A methionine on a helix of bacterial RNA pyrophosphohydrolase, next to a histidine, is the landmark of the site addressed by this 77-residue minibinder. All structures and effects on binding described here are computed predictions, and none has been measured in a laboratory.

Target sequence: MIDQNGYRLNVGIVLANKHGQLFWGKRVKACGWQFPQGGVNAYETLEETMFRELAEEVGLTEKDVNILATTKHWLHYKLPAHMRRPTQTPVCIGQKQKWFLLLLTESDDKINLNAVEKPEFNSWRWVKYWEPLKQVVYFKRDIYSRVLTEFEPIIKSKKASQTCSHIHK

Starting binder: SEDDELAEFLRNYMAFFQDGHENGELSPEQKEFFEKLKAIFVKYDTSGDGFLTSDEMDAFFNSMDDELHDIFLDFIL

Folding the sequences together gives this model.
Amino acid sequence: MIDQNGYRLNVGIVLANKHGQLFWGKRVKACGWQFPQGGVNAYETLEETMFRELAEEVGLTEKDVNILATTKHWLHYKLPAHMRRPTQTPVCIGQKQKWFLLLLTESDDKINLNAVEKPEFNSWRWVKYWEPLKQVVYFKRDIYSRVLTEFEPIIKSKKASQTCSHIHK
Amino acid sequence: SEDDELAEFLRNYMAFFQDGHENGELSPEQKEFFEKLKAIFVKYDTSGDGFLTSDEMDAFFNSMDDELHDIFLDFIL
């Protein structure tokens, strides 16, 4: 879906494990790695879109994760100028995204990249929290920086809580 | 610069598909896409080093029909 201002509506997923590491997926259709993401379909809420993309790309369901946060505002990024087609109808200028921070609450064995016939990823790994910013394609660098900056305090709060639990023995 | 980053991205993107092609790893959809994209890329890569200039990048993207351009965006976004 493209809005009045030429932005494709999209959701992104930052999937963390209990150690604060992030899911990082190797793309099938492009060089490089990224977070799971996908377009909003007609009649879907943002949360419905997020869970559909989670299931399609990572093979996880609502039962496998907790939603820790969503980004407060739509985050916009523009396509590189050479890639835009100002004469196309509707004009696509870029994407606007809402991001979800998820915590995986099940075993890593639940991750299944082959849940659908045309997978988005063919490999995955856990990476340190800031590693994606170093590796993501250049035109997504700014939006990844904003997303990870917004979510970092929430990840740190989860780690501190887990450490305190251990001490009670 | 942004033009330099895009030129480097396109070079790496073409290399990714070329490697997949040579190793027999492309799906039928990817093969068709790559064949169309490569034909345009080679036409405008006048230096032959895989790095398009700013004007050559304009020509490259403007030479795609709407279907090819939509597939390209779908694959990279």

That methionine, target M83, meets binder F9, F61, F72 and I76, while target H82 meets binder D3, L6, M57, D58 and F61. The binder's first helix also lies against the target's V28–C31 loop and V137–F139 stretch, and its last residue, L77, reaches target Y77, L79 and Q95.

## Trial 1: E2->D/S54->Q

The E2->D/S54->Q variant is predicted to bind less tightly than the template, meaning the best design so far, here the starting binder. Before and after, binder position 2 only grazes target Y138, and position 54 only grazes target H82. These contacts do not explain the loss, and neither mutation is kept.

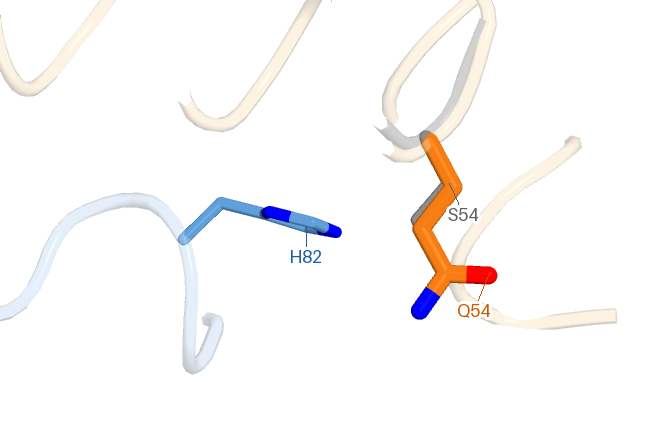
Binder S54->Q beside target H82, with the old side chain gray, the new one orange and the target blue. Here and below, any dashes link polar atoms that lie close in one sampled model; a bond that most other predictions lack is treated as absent in the text.

## Trial 2: L6->Y/F61->Y

With L6->Y/F61->Y, the complex is expected to form less readily. In helix 1, binder Y6 extends leucine's contact with target H82 to P80, M83 and Y138. In helix 3, binder Y61 keeps phenylalanine's contacts, adds packing against target R84 and R85, and hydrogen-bonds to the M83 backbone.

Elsewhere, binder F9 leaves target M83, and binder H69 and D70 lose their hydrogen bonds to the target. The larger side chains may gain contacts at their neighbours' expense. The template stays.

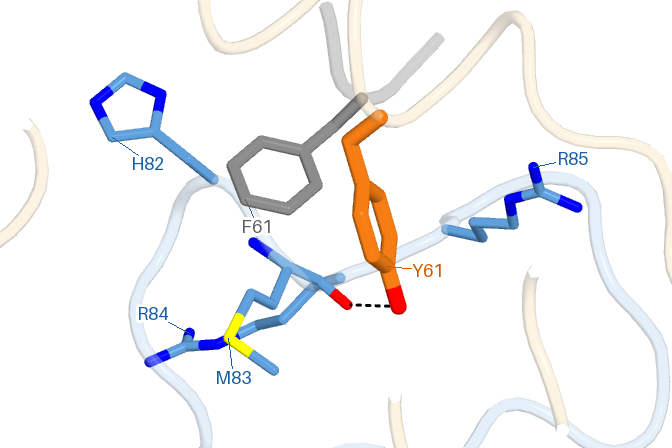
Binder F61->Y with target H82, M83, R84 and R85.

## Trial 3: E5->F/L6->D/S54->E

Engineered into the template, E5->F/L6->D/S54->E greatly loosens predicted binding and is dropped. Binder F5 still rests on target Y138 but cannot make glutamate's salt bridge to R141. Binder D6 lies against target P80 and H82 and hydrogen-bonds to Y138, while binder E54 moves onto H82. Binder I76 loses its backbone bond to target R27, and binder L77 gains one to target Y77. Partly burying a carboxylate in leucine's place may be costly, though this trial does not isolate it.

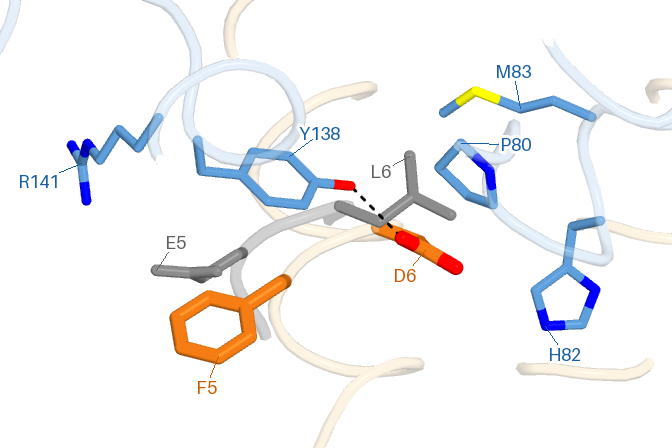
Binder L6->D and E5->F with target P80, H82, M83, Y138 and R141.

## Trial 4: F75->Y/L77->I

The model suggests that F75->Y/L77->I leaves affinity about where it was. Binder Y75, like phenylalanine, lies on target K29 and bonds through its backbone to R27. Binder I77 keeps the backbone bonds to target Q37 and K140 and the packing against L79 and Q95, but loses target Y77. The pair seems tolerated but is not adopted.

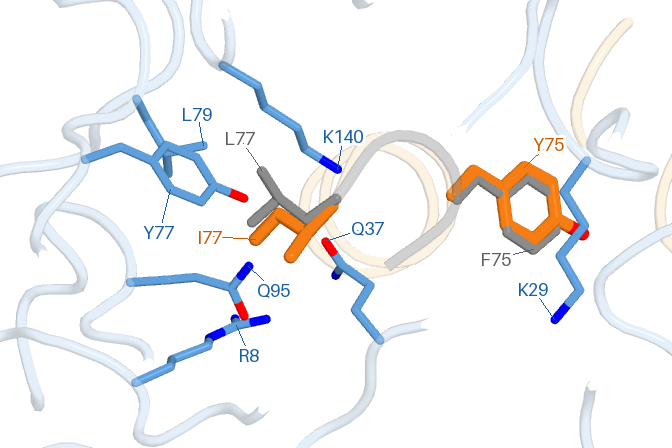
Binder L77->I and F75->Y with target K29, Q37, Y77, L79, Q95 and K140.

## Trial 5: F17->E/F61->H/D74->Q

With F17->E/F61->H/D74->Q in place, the binder is predicted to bind far worse, and the template stands. The variant cannot be placed reliably, so its contacts are unknown. Binder F17 and D74 only skim target K29 and R27 in the template, whereas binder F61 sits against target H82 and M83. A smaller, more polar ring there is a reasonable suspect, although the other mutations may contribute.

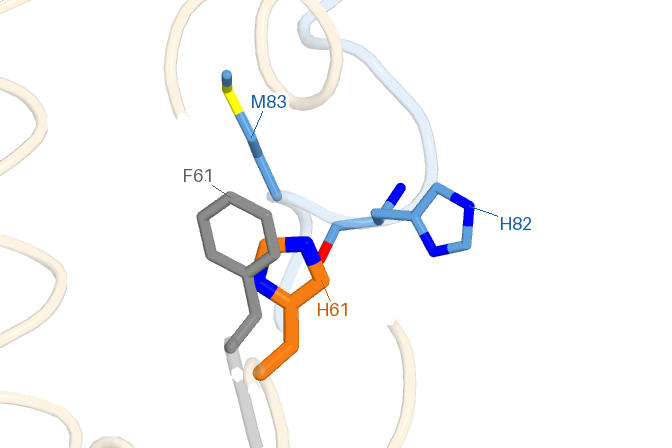
Binder F61->H, laid onto the template's pose, with target H82 and M83.

## Trial 6: M57->T/H69->I

The M57->T/H69->I variant is modelled as binding much less tightly than the template and is set aside. Binder T57 still touches target H82. In helix 4, binder I69 stays against target R85 but lacks histidine's hydrogen bond to the M83 backbone, and binder E29 loses its salt bridge to target K118. Both new side chains are beta-branched, which helices generally disfavor, so the cost may lie partly in the binder's fold.

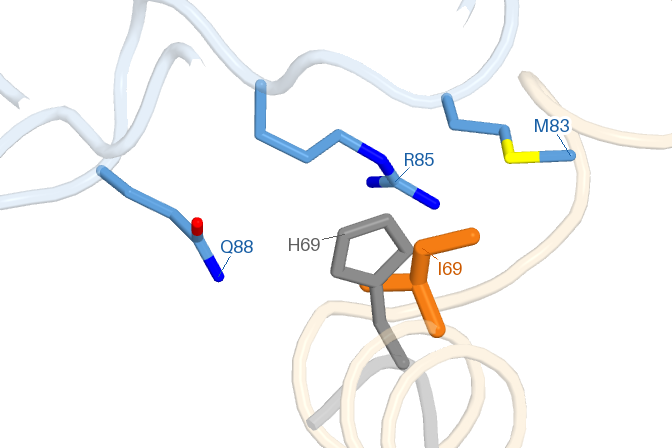
Binder H69->I with target M83, R85 and Q88.

## Trial 7: S54->A/L77->V

After S54->A/L77->V, the complex is predicted to form less readily. Binder position 54 remains at the fringe of target H82. Binder V77 holds the backbone bonds and the contact with target Q95 but loses target Y77 and L79, and binder F9 slips off target F139. Since isoleucine still reaches L79 in trial 4, valine may simply be too short. Neither mutation is kept.

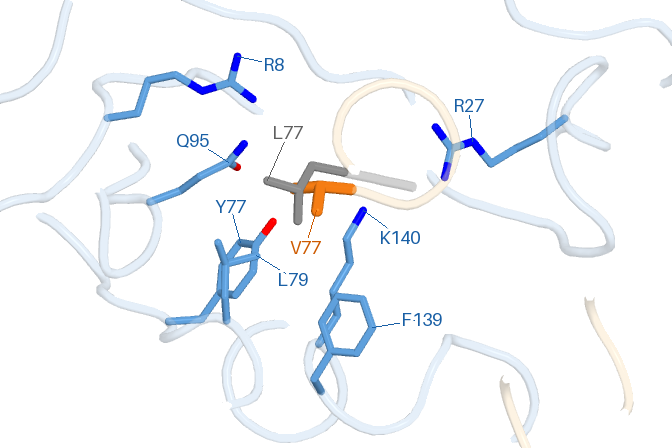
Binder L77->V with target Y77, L79, Q95, F139 and K140.

## Trial 8: Q30->M/L77->M

Built into the template, Q30->M/L77->M tightens predicted binding. In helix 2, binder M30 settles against target V28 and K29, which glutamine hardly reaches. Binder M77 gives up target Y77 but adds R8, C92 and G94, while keeping L79, Q95 and the backbone bonds to Q37 and K140.

Methionine is long, flexible and nonpolar, which probably helps it fit both surfaces, including the hydrocarbon stems of lysine and arginine. The credit cannot be divided, and both mutations enter the template.

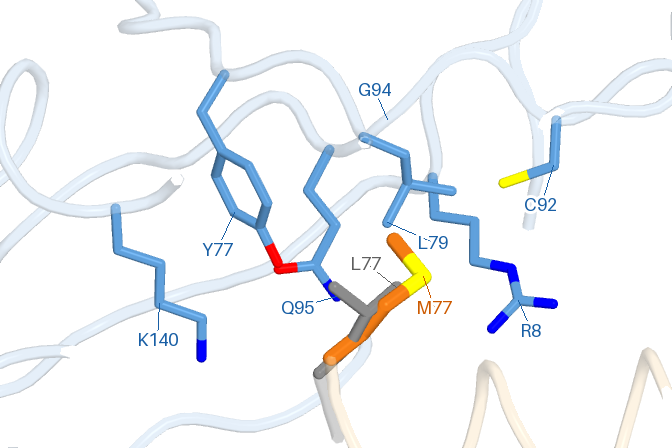
Binder L77->M with target R8, Y77, L79, C92, G94 and Q95.

## Trial 9: Y13->F/F17->Y/F75->Y

The model suggests that Y13->F/F17->Y/F75->Y leaves affinity higher than before. Binder F13 keeps target A30, and binder Y75 keeps target R27 and K29. Binder Y17 turns a glancing contact with target K29 into packing and a hydrogen bond to its backbone. Binder F9 also recovers its original contact with target Y138.

The new hydroxyl at position 17 is a likely contributor, since it gives the ring a polar anchor on the loop, but it is not tested alone. All three mutations are carried forward.

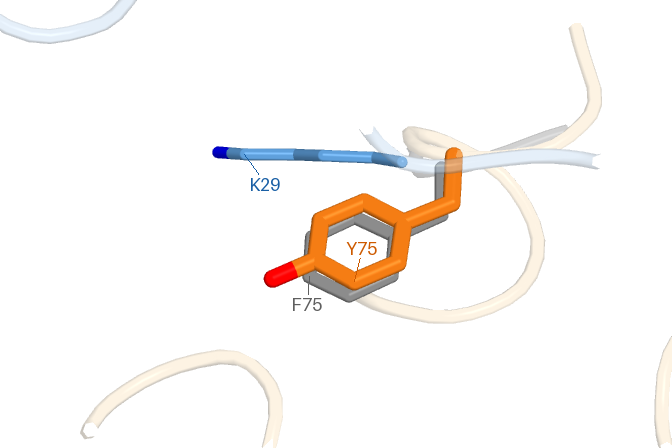
Binder F75->Y with target K29.

## Trial 10: F9->H/E29->L/F61->M

Carrying F9->H/E29->L/F61->M, the binder is expected to bind far worse, and no dependable arrangement of the complex emerges. In the template, which is retained, binder F9 spans target M83, V137, Y138 and F139, binder F61 covers target H82 and M83, and binder E29 pairs with target K29 and K118. Losing the nonpolar rings, the charge or both could account for the result.

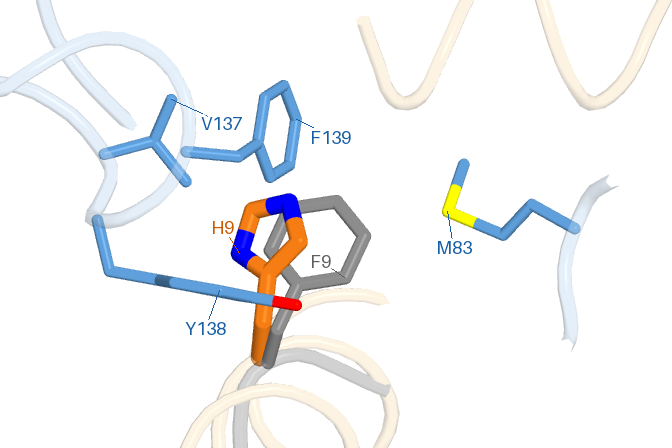
Binder F9->H with target M83, V137, Y138 and F139.

## Trial 11: D65->P/H69->F/I76->V

The D65->P/H69->F/I76->V variant is computed to bind about as tightly as the template and does not replace it. Binder loop position 65 only brushes target R85 either way. Binder F69 trades the hydrogen bond to target M83 for packing against it, and stays on R85. Binder V76 keeps target R27 and M83 and adds F139, while binder F9 loses M83.

Histidine's hydrogen bond thus looks replaceable, perhaps because phenylalanine supplies packing that isoleucine lacks in trial 6.

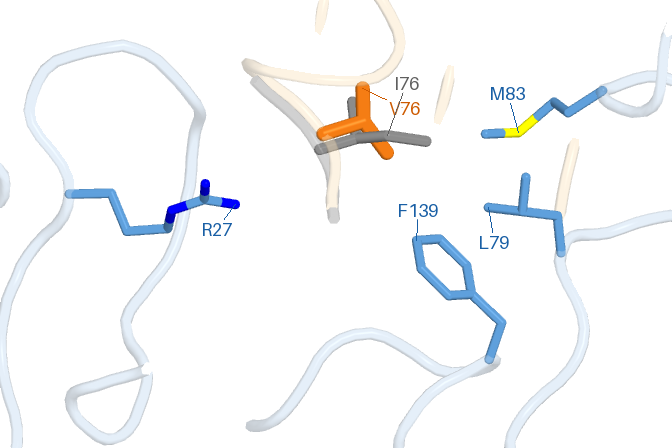
Binder I76->V with target R27, L79, M83 and F139.

## Trial 12: L6->K/D74->E

With L6->K/D74->E, the modelled complex forms less readily, so the template is unchanged. Binder K6 stays against target P80 and H82 and hydrogen-bonds to the histidine. Binder S54 and D58 gain contacts with H82, but binder D3 loses its bond there. Binder E74 gives up aspartate's salt bridge to target R8 and merely skims R27, while binder M77 loses target G94. The cost may come from a charge in leucine's place or from a longer acid that misses its partner.

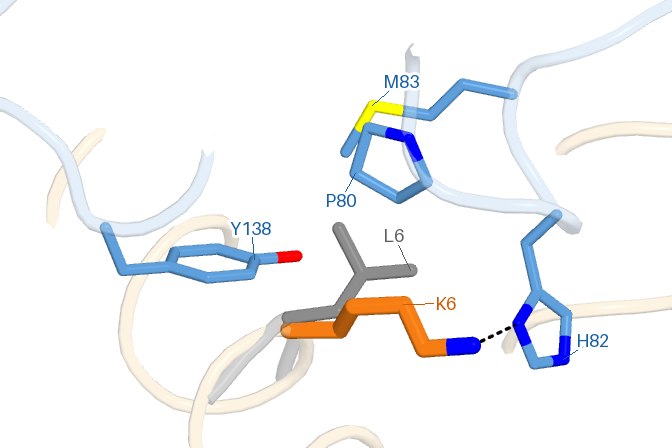
Binder L6->K with target P80, H82, M83 and Y138.

## Trial 13: E5->G/F72->Y

Introduced into the template, E5->G/F72->Y sharply loosens predicted binding and is discarded. Binder G5 loses the salt bridge to target R141 and nearly all contact with Y138, while binder Y72 remains on target M83. Binder L6 gains a backbone bond to target Y138, and binder E29 loses its bridge to target K29. Glycine may weaken helix 1 as well as its packing, and a hydroxyl may sit poorly beside M83, but these effects cannot be separated.

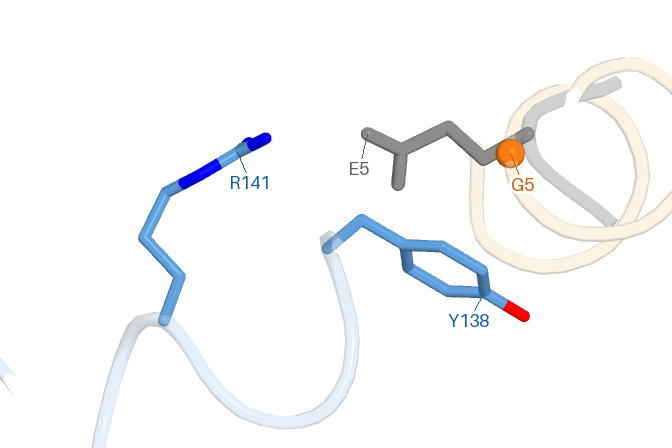
Binder E5->G with target Y138 and R141.

## Trial 14: E5->M/D65->P/D70->N

The model suggests that E5->M/D65->P/D70->N leaves affinity essentially unchanged, and the template stays. Binder M5 rests on target Y138 without the R141 salt bridge. Binder P65 remains marginal to target R85, and binder N70 hydrogen-bonds to target Q88, which aspartate scarcely reaches in this template. Unless that bond compensates, the salt bridge appears dispensable, so its loss alone is unlikely to explain trials 3 and 13.

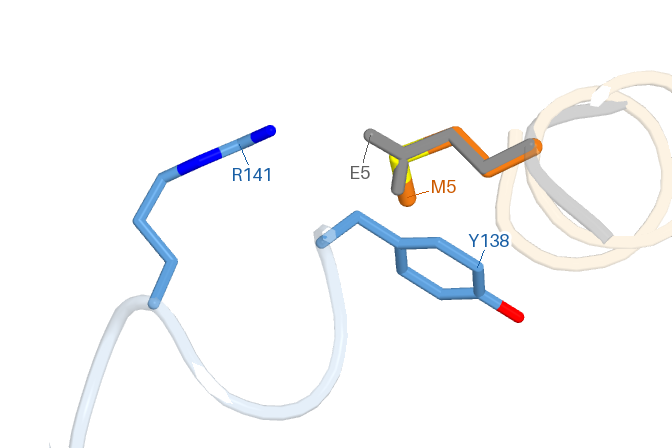
Binder E5->M with target Y138 and R141.

## Trial 15: F9->I/F61->S/D65->Y

With F9->I/F61->S/D65->Y in place, predicted binding is far worse, and the binder's position becomes too uncertain to assign contacts. Binder D65 is peripheral in the template, but binder F9 and F61 both lie against target M83. Smaller side chains plausibly leave that patch poorly covered or disturb the binder's fold. The variant is dropped.

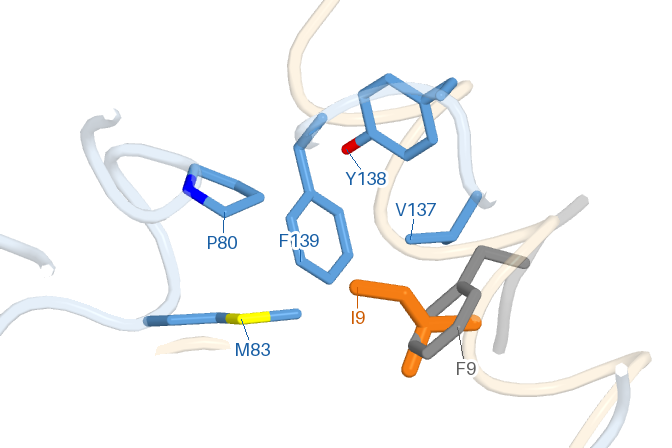
Binder F9->I, laid onto the template's pose, with target P80, M83, V137, Y138 and F139.

## The final design and what the target wants

The best design is that of trial 9, carrying Y13->F/F17->Y/Q30->M/F75->Y/L77->M. It is predicted to bind far better than the starting binder, with a confidently modelled interface.

Final binder: SEDDELAEFLRNFMAFYQDGHENGELSPEMKEFFEKLKAIFVKYDTSGDGFLTSDEMDAFFNSMDDELHDIFLDYIM

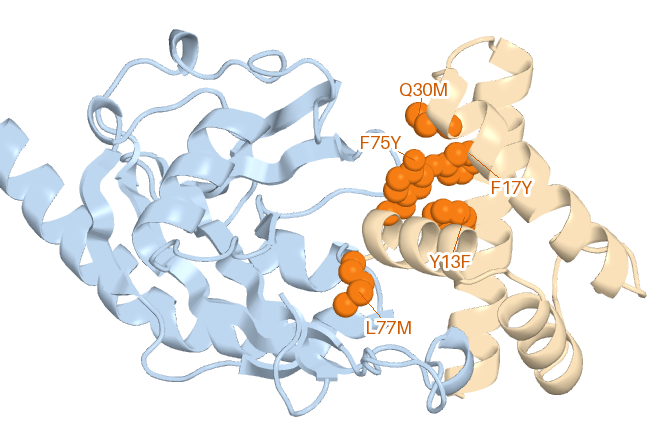
The final complex, with the target pale blue, the binder pale orange and the side chains that differ from the start as orange spheres.

The predictions favor nonpolar cover around target H82 and M83, supplied by binder L6, F9, M57, F61, F72 and I76. Every variant altering position 6, 9, 57, 61 or 72 fares worse, though always alongside other mutations. At the target's V28–C31 loop, the favored set is aromatic rings at binder positions 13, 16 and 75, a hydrogen-bonding tyrosine at 17, glutamate at 29 and methionine at 30. Binder position 77 appears to want a long nonpolar side chain reaching target L79 and R8, with its backbone bonded to Q37 and K140.

In the combinations tried, the binder tolerates methionine at 5, proline at 65, phenylalanine at 69, asparagine at 70 and valine at 76. The predictions argue against charge at 6, glycine or new beta-branched residues at helical positions 5, 57 and 69, a side chain as short as valine at 77, and above all replacing the phenylalanines that surround target M83.